# Shaping a minibinder against a DUF2147 protein

The starting design is a 65-residue helical minibinder, and its target is a DUF2147 domain-containing protein from Cytophagales.

Target: MLLLICSLFTYSLSPPAPQDIVGTWVNSEQNAHIEIYRDGDTYAGKIVWLKEPTNDQGEPWRDRNNPDESLQGRTIMGMPVLTGLRYDDGEYVDGTLYSAKQGGYADCDAELKSPDELELSISYSWLFSTTRTWTRL

Starting design: DNKEFYEEILEFLRYIENGGFGNPRFREFVREFLEEFSKSEKDLDSSELREIVERFRDFLFAPNI

Backbone model:
């Protein structure tokens, strides 16, 4: 009786729908909020909040470490940090994550561990990879 | 086998040298490391390769990642 009830609860859980990633997320460091949205056939994310939006002189932080000099003048507020996440059978794959601190782009996959918990798999290579967790705002 | 491991490290170093990361402190760290590495005439063992990878991971995934 009790085991059947537990099995029914776990059995009734469906994999996420493509749009379930959409929303506003708090990054692992809790110093930025990222809005994830549908961008054509993929999902993208942009910074919509920063814990420290301005430097000591009251000016917005800029993307000065970007490897593309033409992007170095852009503000970090509002810039894209996730691009190209493609929904595939309950997961989001083949995306790109940008780190303004390092000025580098990594491969990124994502998985909803729950409705409010997003796990990012971040990779520069098979040898240099890690995971991070974002939480829904 | 250390061969795949070693080749991946070298490929990653070339990516960094070719401007894969815009943070100048990161490129400076890697360049200094390559200079130390080129001075050694010994083959690296598995322990030394692991230490190299860990130093790169620490720098690459430092706080605020």
């Amino acid at each position: 009786m009790l085991l059947l009830i537990c099995s029914l609860f776990t059995y009734s859980l469906s994999p996420p729908a493509p749009q379930d990633i959409v929303g506003t997320w708090v990054n692992s460091e809790q110093n930025a909020h990222i809005e994830i949205y549908r961008d054509g056939d993929t999902y993208a994310g942009k910074i919509v909040w920063l814990k420290e939006p301005t430097n000591d002189q009251g000016e917005p932080w800029r993307d000065r470490n970007n490897p593309d000099e033409s992007l170095q003048g852009r503000t970090i507020m509002g810039m894209p940090v996730l691009t190209g996440l493609r929904y595939d059978d309950g997961e989001y794959v083949d995306g790109t994550l940008y780190s303004a601190k390092q000025g580098g782009y990594a491969d990124c996959d994502a998985e909803l561990k729950s409705p409010d918990e997003l796990e990012l798999s971040i990779s520069y290579s098979w040898l240099f990879s890690t995971t991070r967790t974002w939480t829904r705002l | 086998d250390n061969k795949e491991f070693y080749e991946e490290i070298l490929e990653f170093l070339r990516y960094i040298e070719n401007g894969g990361f815009g943070n100048p402190r990161f490129r400076e760290f890697v360049r200094e490391f390559l200079e130390e590495f080129s001075k050694s005439e010994k083959d690296l063992d598995s322990s030394e390769l692991r230490e190299i990878v860990e130093r790169f991971r620490d720098f690459l995934f430092a706080p605020n990642i």

The binder's first and third helices gather around the target's Y124, W126, L127 and F128, while a binder loop, residues 21 to 23, lies along the target's Q102 to G104. Every structure and binding effect described here is predicted by computation, not measured.

## Step 1

How does E8V/F12W, in the first helix, compare with the start?

Result: It ranks worse. V8 still touches the target's W126 and L127 but loses glutamate's hydrogen bonds to S125 and W126. W12 keeps phenylalanine's partners, Y124 and F128, and adds S125. The lost bonds are a plausible cause, though the bulkier ring could contribute.

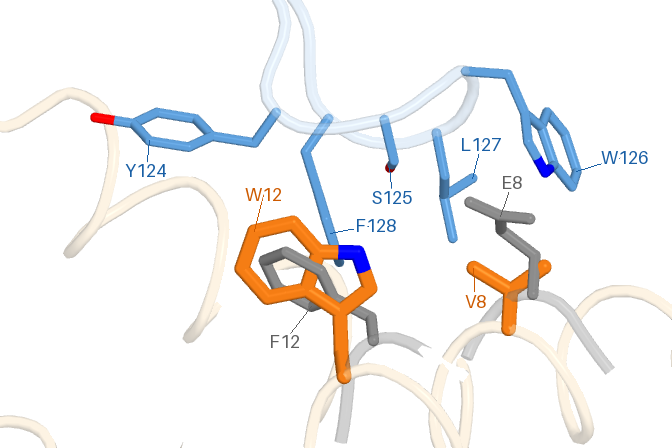
E8V/F12W beside target residues Y124 to F128, with old side chains gray, new ones orange and the target blue. Dashes in these pictures mark polar contacts in a single prediction; a bond that most other predictions lack is treated as absent in the text.

## Step 2

What does F29I/N64I do?

Result: The pair ranks better and becomes the working design. Position 29, in the second helix, has no lasting target contact either way. In the tail, N64 only grazed the target, whereas I64 packs against V81, L97 and S99 and forms backbone hydrogen bonds with A100 and K101. Reaching this largely nonpolar patch probably explains the gain.

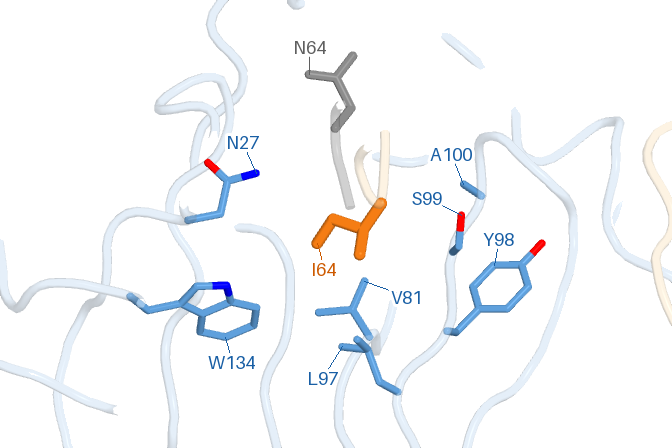
N64I near the target's V81, L97 and S99, with the old binder laid onto the new pose.

## Step 3

How does G22K/A62D, in the loop and tail, fare?

Result: It ranks far worse. G22 made backbone hydrogen bonds with the target's N65, Q102 and G103; K22 meets P67 instead, and the binder's N23 loses its backbone pairing with Q102. D62 gains a salt bridge to K101, apparently too little to offset the disturbed loop.

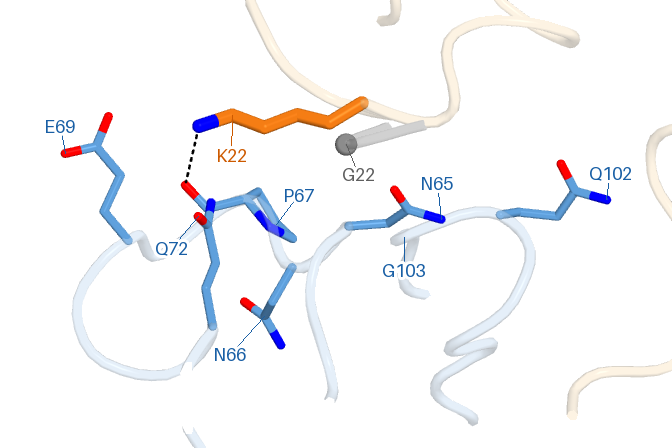
G22K near the target's N65, P67, Q102 and G103.

## Step 4

What follows from F5N/I65F, at opposite ends of the binder?

Result: The ranking stays about level, and neither substitution is kept. N5 retains the target's L127 and adds W126. F65 keeps L50 but trades packing on N31 and A32 for W61 and I76, with no evident net benefit.

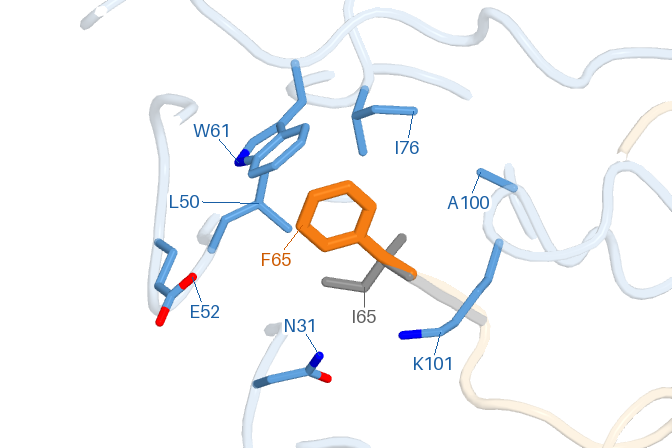
I65F near the target's N31, L50, W61 and I76.

## Step 5

Where does E4K/N23D place the design?

Result: It ranks worse. Position 4 stays clear of the target. D23 keeps its backbone pairing with the target's Q102 but loses asparagine's other hydrogen bonds, to Q102 and the K101 backbone. Aspartate lacks the amide's hydrogen-bond donor, which likely matters here.

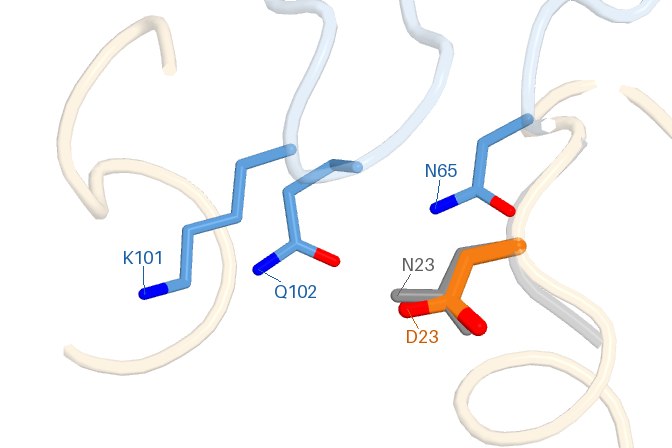
N23D beside the target's N65, K101 and Q102.

## Step 6

What is the effect of F12H/I64G?

Result: The variant ranks far worse, and no reliable binding arrangement is predicted. F12 had rested on the target's Y124 and F128, and I64 on V81, L97 and S99. Histidine is more polar and glycine has no side chain, so either could undermine the packing.

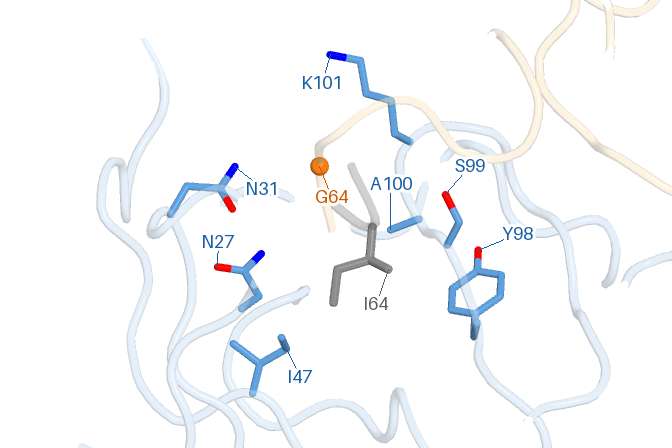
I64G near the target's S99 to K101, with the variant laid onto the earlier design's pose.

## Step 7

How does F12M/G22K/N23D compare?

Result: This combination ranks far worse. K22 merely brushes the target around P67, and D23 and M12 hold no lasting contacts. Both loop substitutions have already appeared in poorer variants, suggesting that the loop's lost hydrogen bonds to the target's Q102 and G103 are responsible.

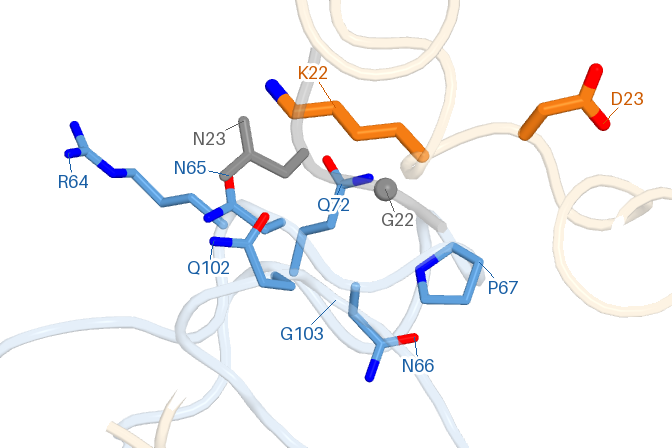
G22K/N23D near the target's N65, P67, Q102 and G103.

## Step 8

What happens with F12M/F59I?

Result: It ranks better, and both substitutions are carried forward. With the loop intact, flexible, nonpolar M12 packs against the target's Y124 and F128 as phenylalanine did. In the third helix, I59 lacks F59's backbone hydrogen bond to Q102. The contacts do not explain the improvement.

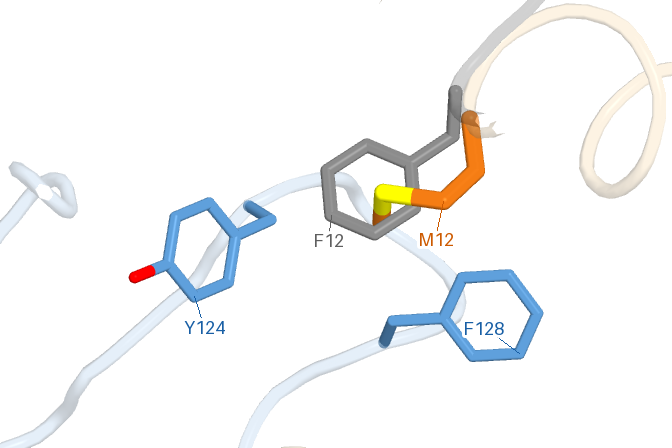
F12M beside the target's Y124 and F128.

## Step 9

What comes of introducing tyrosines with F56Y/P63Y?

Result: The design ranks far worse, although the contacts at both positions persist. Y56 still meets the target's F128, and Y63 still meets S99, K101 and Q102. A hydroxyl in a nonpolar spot or extra bulk in the tail might be costly, but the cause is unresolved.

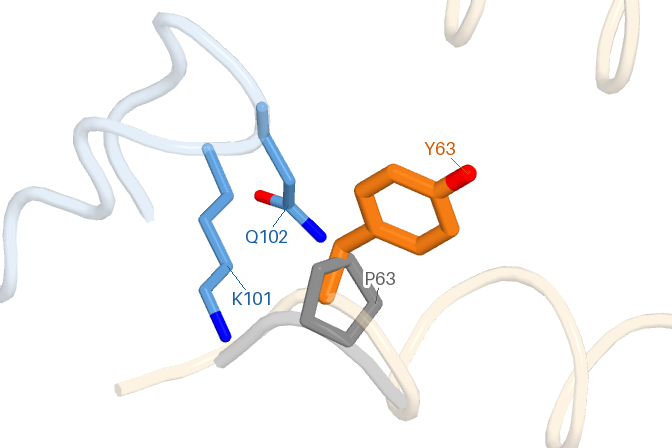
P63Y beside the target's K101 and Q102.

## Step 10

How does Y15I/F21L/I65S perform?

Result: It ranks far worse, and its position on the target becomes uncertain. Y15 had only skimmed the target's Y105, but F21 lay against Q102, G104 and Y124, and I65 against W134. Shrinking those last two side chains plausibly removes useful nonpolar surface.

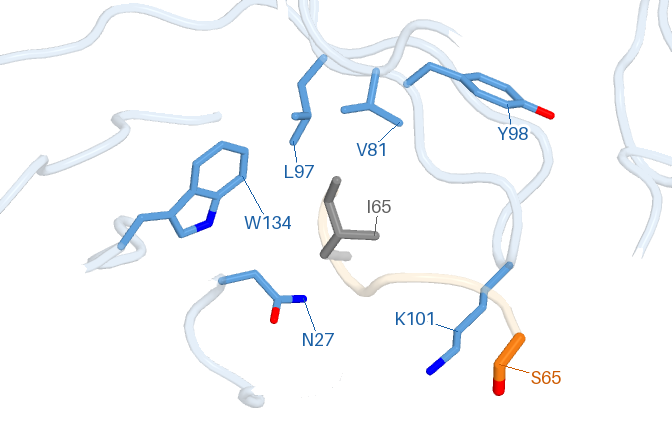
I65S near the target's L97 and W134, with the variant laid onto the earlier design's pose.

## Step 11

What does G22Q/P63D bring?

Result: A design that ranks worse. Q22 preserves the backbone bonds to the target's Q102 and G103 and adds P67. D63 keeps K101 but loses proline's packing on Q102 and its backbone bond to S99. The tail may be at fault, or the loop may favor a backbone shape that glycine adopts more easily.

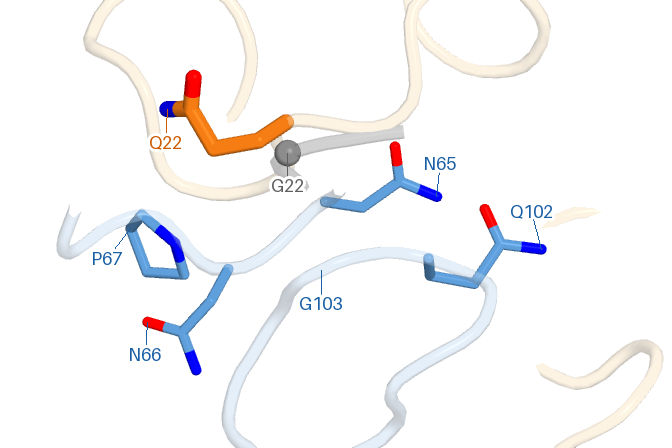
G22Q near the target's P67, Q102 and G103.

## Step 12

What is the outcome of F5I/F56L?

Result: The pair ranks better and joins the working design. F5 packed against the target's L127, while I5 only skims W126 and L127. L56 keeps the contact with F128. Smaller aliphatic groups may fit more comfortably here, though no added packing accounts for the gain.

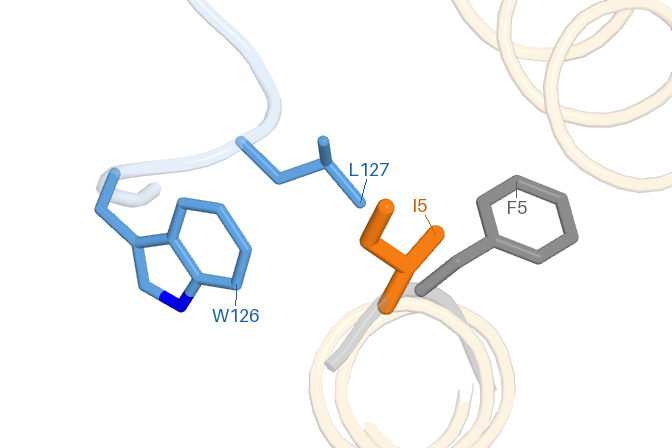
F5I beside the target's W126 and L127.

## Step 13

Where does E4K/R57N land?

Result: It ranks about the same and is not kept. Position 4 grazes the target's W126 with either charge. N57 gives up arginine's packing on F128 and hydrogen bonds to S129 and T130, suggesting that these contribute little.

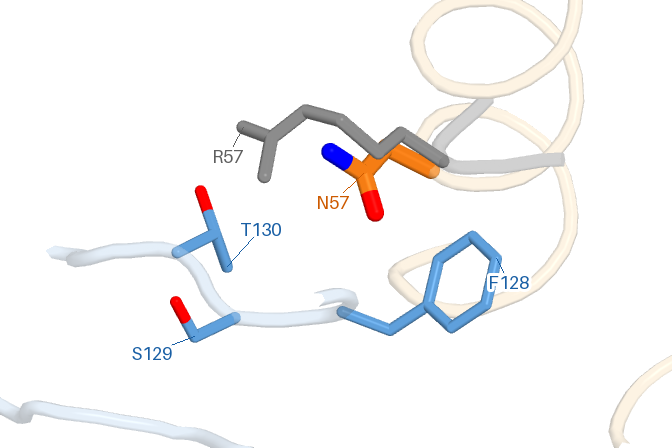
R57N beside the target's F128, S129 and T130.

## Step 14

How does the design respond to E8L/I59M?

Result: It ranks far worse. M59 makes the same backbone bond to the target's Q102 that I59 makes in the working design. L8 retains only L127, losing the hydrogen bonds to S125 and W126, and the binder's R57 loses its bonds too. As in step 1, removing the glutamate is the likelier cause.

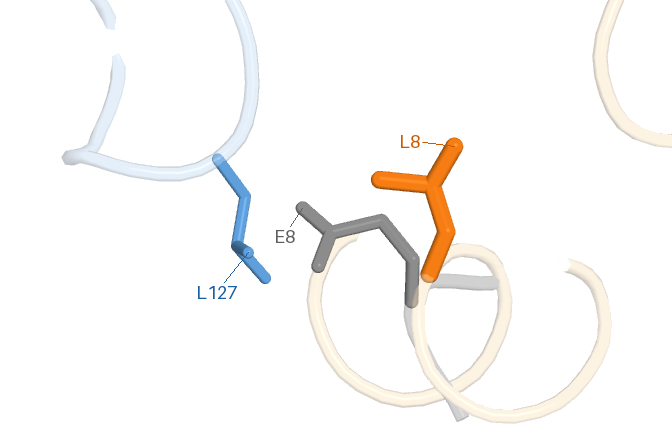
E8L beside the target's L127, with the old binder laid onto the new pose.

## Step 15

What does E8T/L60H do?

Result: It ranks far worse, with no dependable placement on the target. Threonine is probably too short to reproduce E8's hydrogen bonds, and histidine puts a polar ring where L60 packed against the target's Y124 and F128. Either could be responsible.

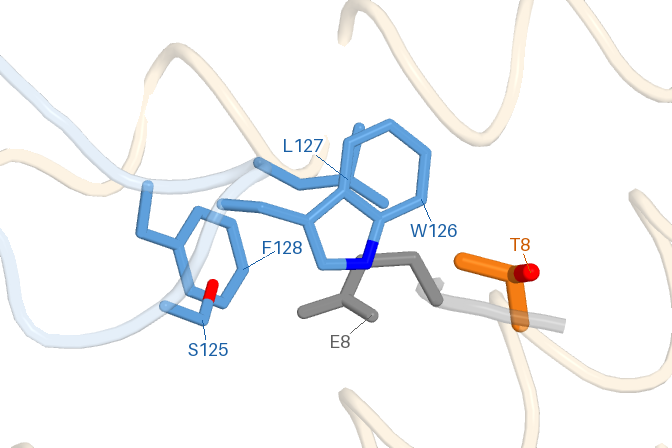
E8T beside target residues S125 to F128.

## Step 16

How does V53A/R57N/P63G fare?

Result: It ranks better and is kept. A53 settles against the target's L127, which valine only brushed. N57 keeps F128 and the bond to the S129 backbone but loses T130. G63 gives up proline's contacts with E29 and S99, while I64 gains I122 and loses its backbone bonds to A100 and K101. Smaller side chains and a more flexible tail may allow a closer fit, but no substitution is isolated.

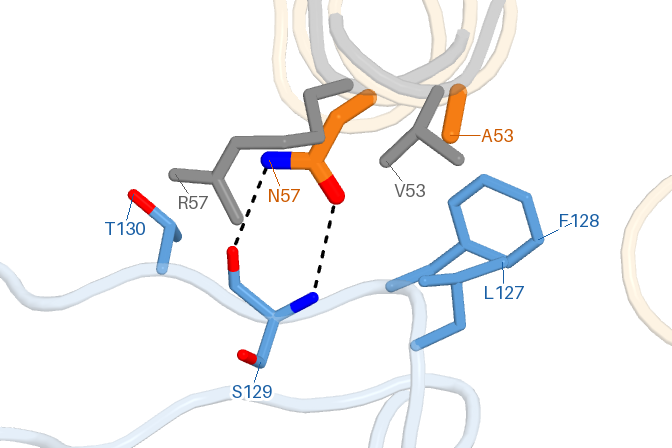
V53A/R57N beside target residues L127 to T130.

## The final design

The design from step 16 is the best overall. It ranks far better than the start, and its interface is predicted with confidence.

Final design: DNKEIYEEILEMLRYIENGGFGNPRFREIVREFLEEFSKSEKDLDSSELREIAERLNDILFAGII

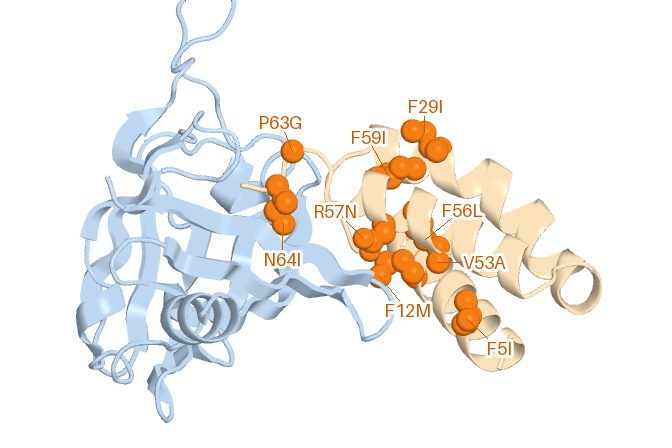
The whole final complex, with the target pale blue, the binder pale orange and side chains that differ from the start as orange spheres.

## What this target wants

The predictions favor nonpolar side chains around the target's Y124 and F128, supplied by binder residues M12, F21, L56, L60 and F61. These need not all be aromatic, and small A53 suffices beside L127. They also favor a hydrophobic tail, with I64 and I65 covering the target's I34, I47, L97, I122 and W134.

The favored polar contacts are specific: glutamate at binder position 8 for the target's S125 and W126, and glycine and asparagine at 22 and 23 for the stretch from K101 to G103. Position 57 accepts arginine or asparagine.

Although every substitution was tried in combination, the rankings argue against replacing E8, G22 or N23, putting polar rings at 12, 56 or 60, placing tyrosine or aspartate at 63, or trimming the side chains at 21, 64 and 65.